Nanobody design against a GST N-terminal domain-containing protein

The target was a GST N-terminal domain-containing protein, or possibly one domain of it: MVKPVIYTTPTCQFCKMAKAFFQEKGVAYEEKDVVSDLQARQEMVDKSGQLGVPVITIGDNVIVGFDRHALEHLLEEK

The starting binder was a nanobody, numbered here sequentially along its chain: QVQLVETGGGLVQAGGSLRLSCAASGNTSGLKLMGWFRQAPGKQRELVAAIINYDDIVYADSVKGRFTISRDNTKGSVYLQMNSLKPEDTAVYYCAADSDPFFANGYAYWGRGTQVTVSS

Every structure and binding outcome below came from computation, not from experiment.

The first mutant was L33Y, in the binder's CDR1, where the leucine only grazed target L51. Computationally, it bound less well than the incumbent, meaning the best design so far, at this stage the starting nanobody. The tyrosine rested against L51 and binder F37 reached target Q50, but binder I52 lost its hold on L51. The new contacts may not have repaid that loss, or the hydroxyl may have been poorly placed beside a nonpolar side chain.

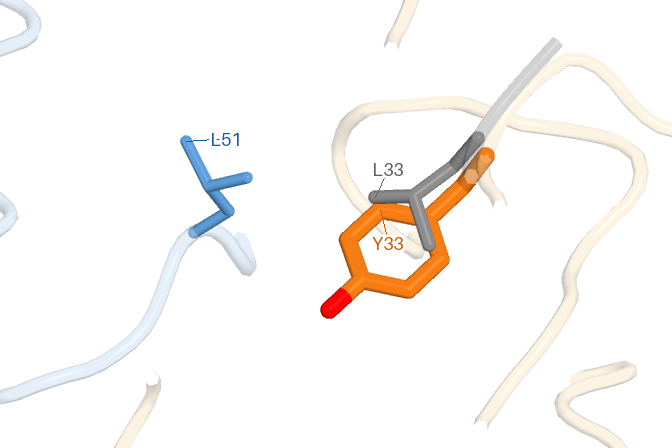
L33Y beside target L51, with the old side chain in gray, the new one in orange and the target in blue. Throughout, dashed lines are the polar contacts of just the one model drawn; the text counts only contacts that most of the models share.

Next came P101W in CDR3, replacing a proline that lightly brushed target L51. With tryptophan there, predicted affinity fell, and the mutant could not be placed reliably on the target. Proline restricts the backbone, so its removal may have loosened the loop that presents the neighboring F102.

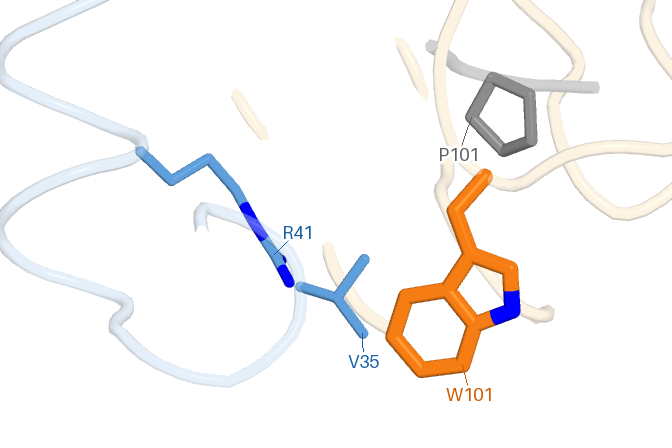
P101W with target V35 and R41.

A50Q changed a CDR2 alanine that lay at the edge of contact with target L51. Binding was predicted to go down sharply, and no dependable binding geometry emerged. A small residue that makes little contact can still matter by leaving room, and the longer, polar glutamine probably crowded the space L51 needed.

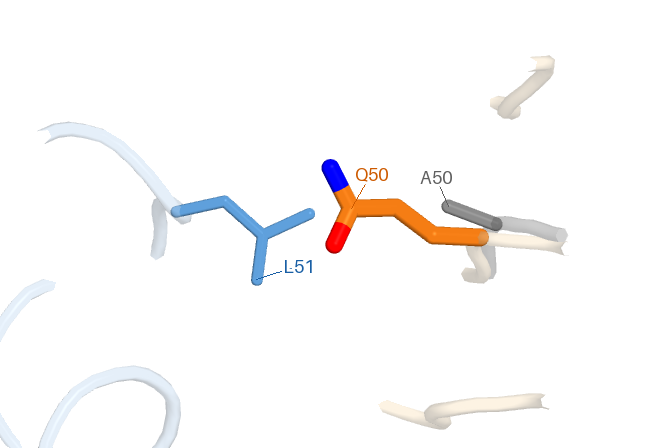
A50Q near target L51, with the mutant laid onto the earlier design's pose.

F102L altered a CDR3 phenylalanine that nestled among target T9, V34, V35, R41 and L51, while its backbone hydrogen-bonded to that of target V53. In the calculation this mutant compared very unfavorably with the incumbent, and its position on the target was uncertain. Leucine is hydrophobic too, but it likely could not fill the pocket as a broad, flat ring did.

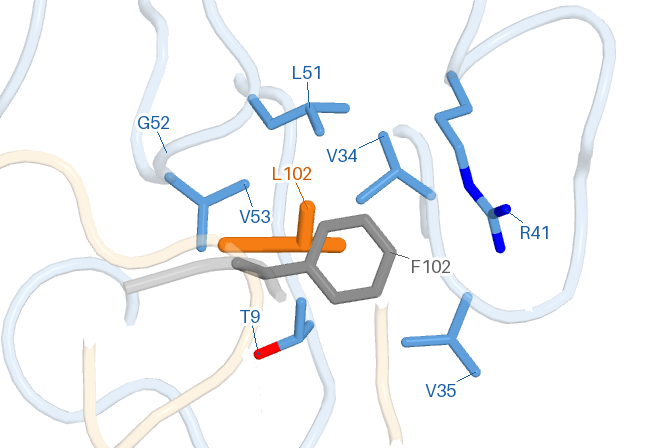
F102L among target T9, V34, V35, R41, L51, G52 and V53.

F103S changed the next CDR3 residue, a phenylalanine that only skimmed target G52. Predicted affinity rose, and the mutant became the incumbent. Serine skimmed G52 in the same way, so the contacts did not explain the gain. Possibly a large hydrophobic ring with little to lie against had been a burden on the loop.

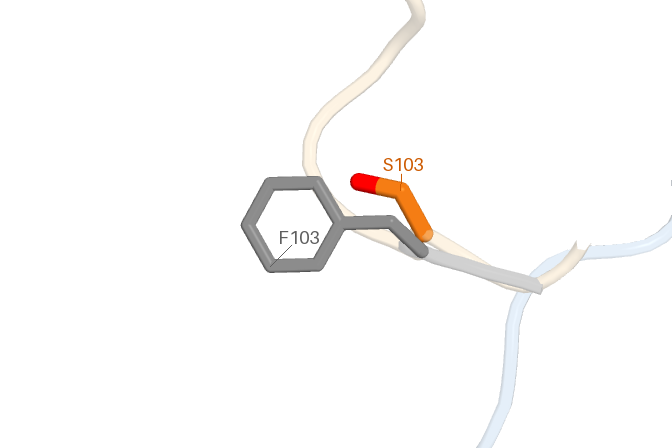
F103S, with no target residue near enough to draw.

D56L+P101W replaced both the CDR2 aspartate that formed a salt bridge with target R41 and the proline near target L51. Modelled binding dropped steeply, with no trustworthy placement of the binder. Leucine cannot pair with arginine's charge, but P101W had already been unfavorable alone, so the cost of D56L could not be separated out.

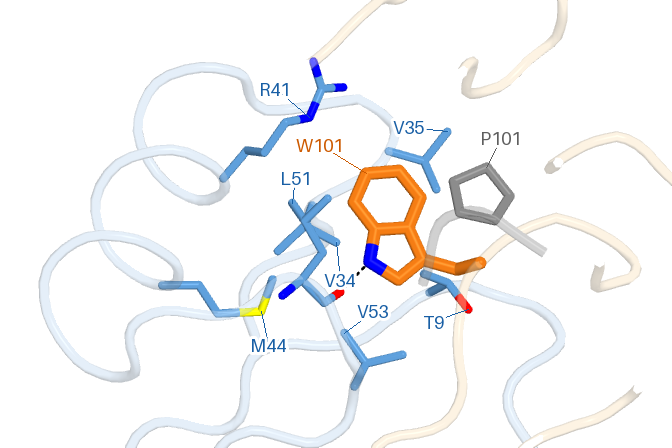
The P101W change of this mutant, with target T9, V34, V35, R41, M44, L51 and V53.

K32E+S103G reversed the charge of a CDR1 lysine that had no lasting target contact and removed the side chain of the serine near target G52. Computed binding compared unfavorably with the incumbent's. E32 stayed clear of the target and G103 still grazed G52, so the contacts offered no explanation. Glycine may have made CDR3 too flexible, though the charge reversal could equally have been responsible.

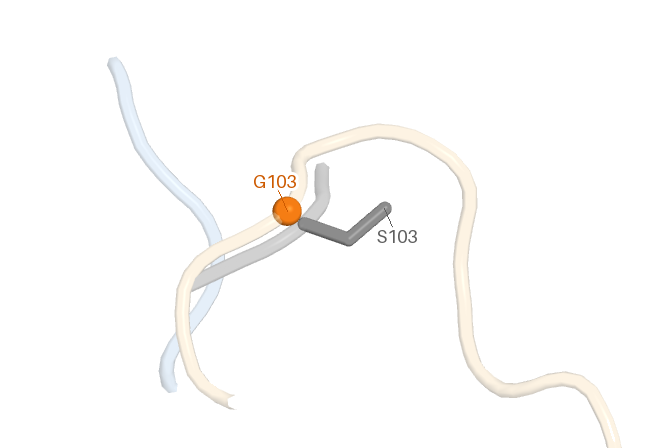
The S103G change of this mutant, with no target residue in drawing range.

I52R changed a CDR2 isoleucine that lay against target R41 and L51. With arginine in its place, predicted affinity fell a long way and the binder shifted on the target. R52 still contacted L51 and hydrogen-bonded to its backbone, but brought a positive charge close to R41. Binder L33 and A50 now met L51, while framework L47 traded its contacts with target V45 and L51, and its backbone hydrogen bond to target G49, for contact with target Q50. Charge repulsion probably pushed the binder into a poorer arrangement.

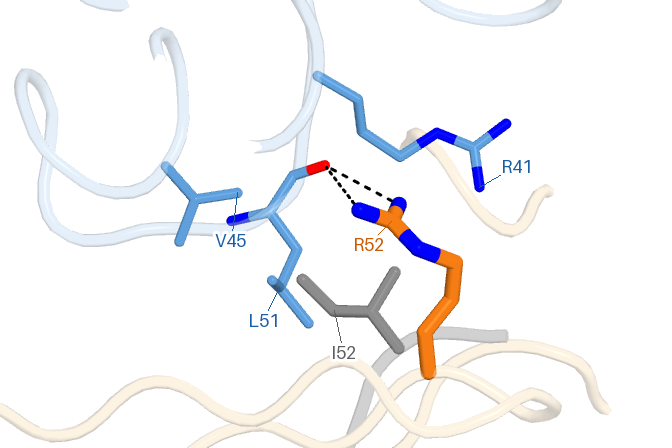
I52R with target R41, V45 and L51, the old binder laid onto the new pose.

L33F+N53F introduced phenylalanine at the CDR1 leucine that grazed target L51 and at a CDR2 asparagine with no steady contact. Binding was predicted to go up, and both changes were carried forward in the new incumbent. F33 lay against L51, F53 just reached target R41, and binder A104 gained contact with target F14, although binder I52 and V58 let go of L51. A purely nonpolar ring may have suited L51 better than the earlier tyrosine had, but neither change was tested alone, so the credit belonged to the pair.

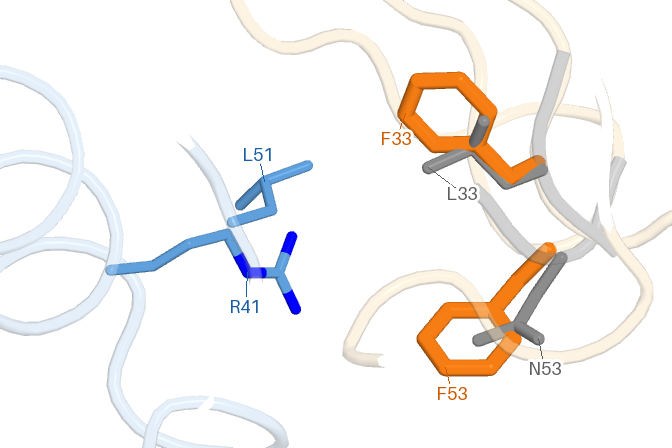
L33F+N53F with target R41 and L51.

S103F restored the original phenylalanine in place of the serine, which by now brushed target G52 and V53. Computationally, this mutant bound far less well than the incumbent. The ring only grazed G52, and binder A104 lost target F14. Serine had now beaten phenylalanine in two backgrounds, which suggested that bulk here hindered the seating of CDR3.

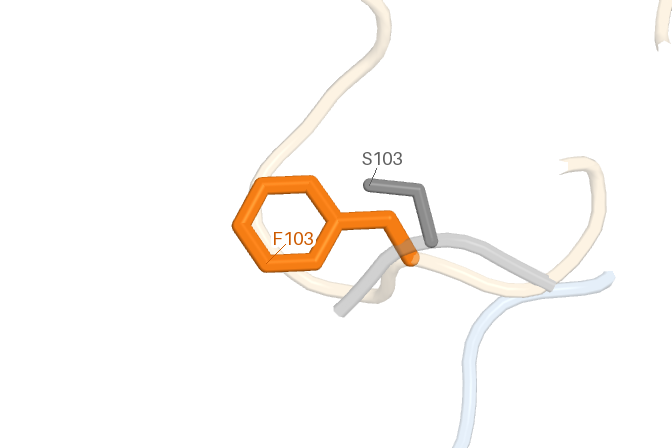
S103F, with no target residue close enough to show.

D56F replaced the binder's salt-bridge partner for target R41, this time as a single change. Predicted affinity fell heavily. The ring settled against target L38 and R41, binder F53 leaned on R41, and binder V58 gained target Q42 and V45. Against this, the salt bridge was gone, as were the backbone hydrogen bond from binder L47 to target G49 and the contact of binder A104 with target F14. The added nonpolar contact apparently could not replace these interactions.

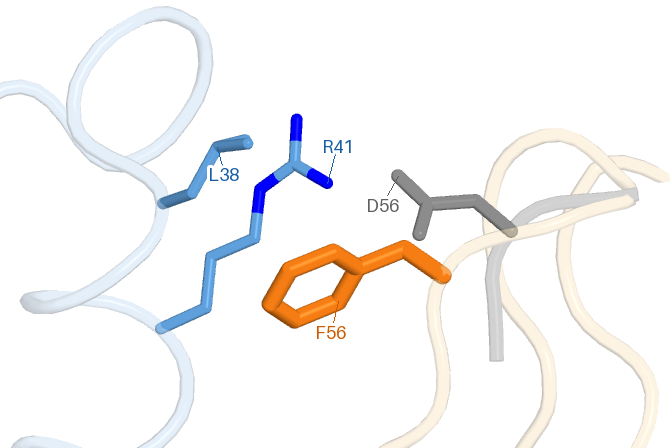
D56F with target L38 and R41.

F102L was then applied to the current incumbent, whose phenylalanine still sat among target T9, V34, V35, R41 and L51. Modelled binding again went down sharply. This time the complex could be interpreted: leucine kept T9, L51 and the backbone hydrogen bond to target V53, but no longer reached V34, V35 or R41. Binder A104 moved from target F14 to G52 and V53. The backbone pairing was evidently not enough with the pocket only partly filled.

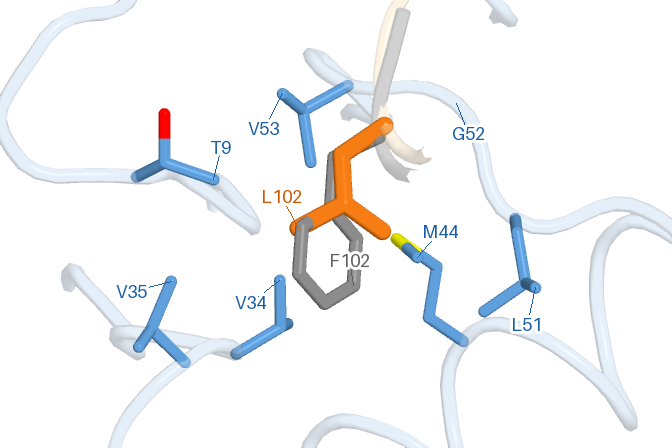
F102L among target T9, V34, V35, M44, L51, G52 and V53.

Y59D+Y107L changed a CDR2 tyrosine with a backbone hydrogen bond to target Q42 and a CDR3 tyrosine that lightly touched target L51. The computed result was weaker binding than the incumbent's. D59 kept the hydrogen bond, as a main-chain interaction can, but L107 made no steady contact and binder F102 lost target R41. Y107 may have helped support CDR3, although the two changes could not be judged separately.

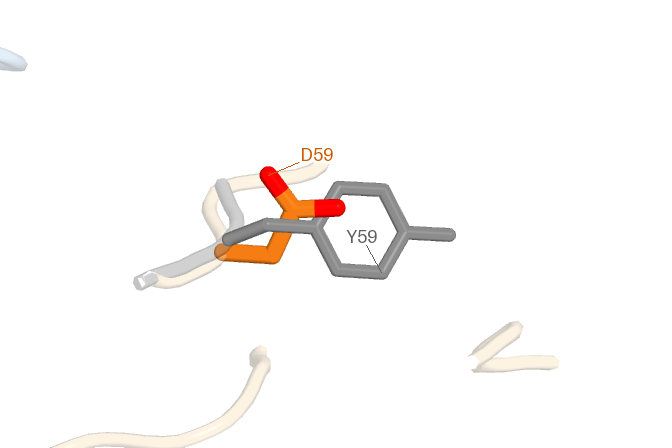
The Y59D change of this mutant, with no target residue near enough to draw.

P101L put leucine in place of the CDR3 proline that skirted target L51. Predicted affinity fell greatly, and the binder found no convincing position. Since both tryptophan and leucine had fared poorly, proline's backbone constraint seemed more valuable than extra hydrophobic surface.

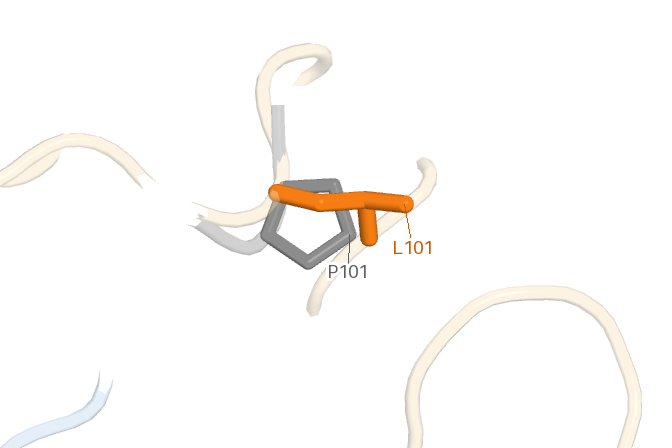
P101L, with no target residue in drawing range.

A104S added a hydroxyl to the CDR3 alanine that rested against target F14. Binding was predicted to go up, and this mutant became the incumbent. Serine kept the F14 contact and added a hydrogen bond to the backbone of target V53. It was probably small enough to fit the same space while giving the loop another attachment beside the one made by F102.

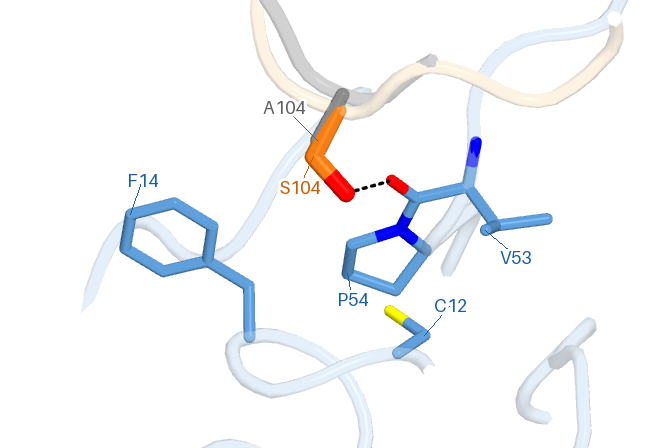
A104S with target C12, F14, V53 and P54.

S99K changed a CDR3 serine that had no persistent target contact. Computationally, the mutant bound comparably to the incumbent, which was retained. Lysine made no steady contact either, so its length and charge were presumably accommodated away from the interface.

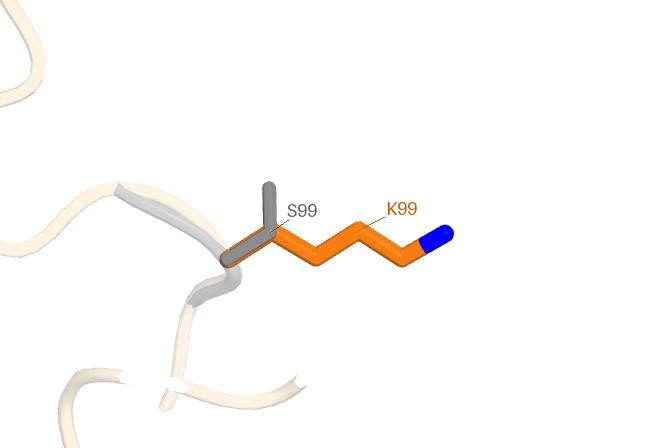
S99K, with no target residue close enough to show.

P101S+Y107N replaced the CDR3 proline that brushed target L51 and the tyrosine that brushed target L51 and G52. With these changes, predicted affinity fell steeply. S101 still grazed L51, while N107 had no stable contact. Binder V58 gained L51, but binder I52 lost target R41, F102 lost its packing against target V53, and S104 lost target F14. Losses at unchanged residues suggested that CDR3 had lost its shape or seating, though either change could have caused that.

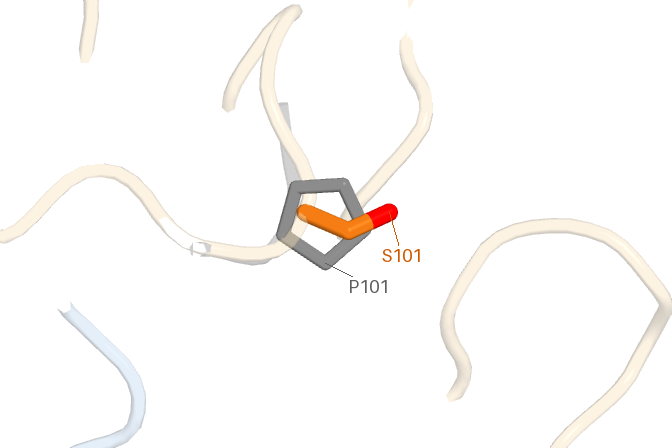
The P101S change of this mutant, with no target residue near enough to draw.

F102S replaced the ring that now contacted target T9, V34, V35, R41, L51 and V53 and whose backbone paired with V53. Modelled binding went far down, and no reliable complex was obtained. A small polar residue would have left the largely nonpolar pocket empty, in line with the leucine results.

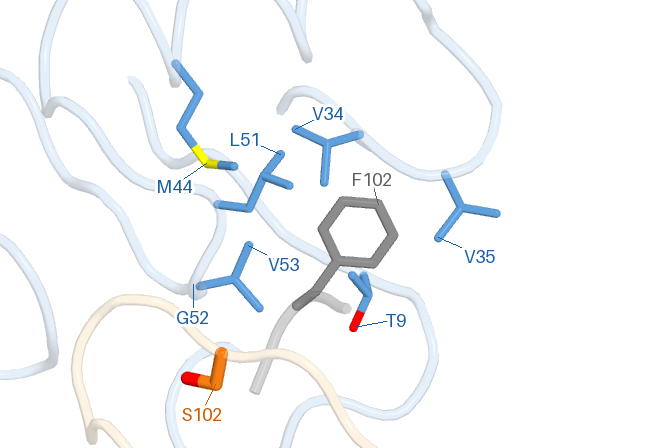
F102S with target T9, V34, V35, M44, L51, G52 and V53, the mutant laid onto the earlier design's pose.

The best design overall carried L33F+N53F+F103S+A104S. It was predicted to bind far better than the starting nanobody, and its interface was modelled with confidence.

Its sequence was: QVQLVETGGGLVQAGGSLRLSCAASGNTSGLKFMGWFRQAPGKQRELVAAIIFYDDIVYADSVKGRFTISRDNTKGSVYLQMNSLKPEDTAVYYCAADSDPFSSNGYAYWGRGTQVTVSS

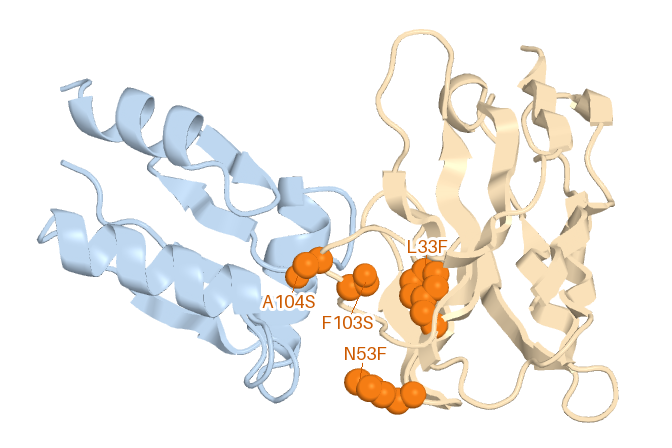
The whole final complex, with the target in pale blue, the binder in pale orange and the side chains that differ from the start as orange spheres.

The predictions favored a binder anchored by an aromatic ring, F102, in the pocket formed by target T9, V34, V35, R41, L51 and V53, with its backbone paired to V53. Around that anchor they preferred proline at binder 101, serine over phenylalanine at 103, and at 104 a serine that could touch target F14 while hydrogen-bonding to the V53 backbone. Both mutants that replaced binder Y107 fared worse, though each carried another change.

At target R41, the predictions favored an acidic partner, binder D56, with nonpolar I52 alongside. At target L51 they favored hydrophobic neighbors: binder F33, which arrived together with F53, and framework L47, which also covered target V45 and paired with the backbone of target G49. Binder Y59 kept its backbone hydrogen bond to target Q42. Binder D61 remained close to the like-charged target D46, an arrangement no mutant tested.

The predictions argued against shrinking the anchor, replacing the proline before it, putting glutamine at binder 50 or tyrosine at 33, bringing positive charge near target R41, and trading the salt bridge for hydrophobic contact.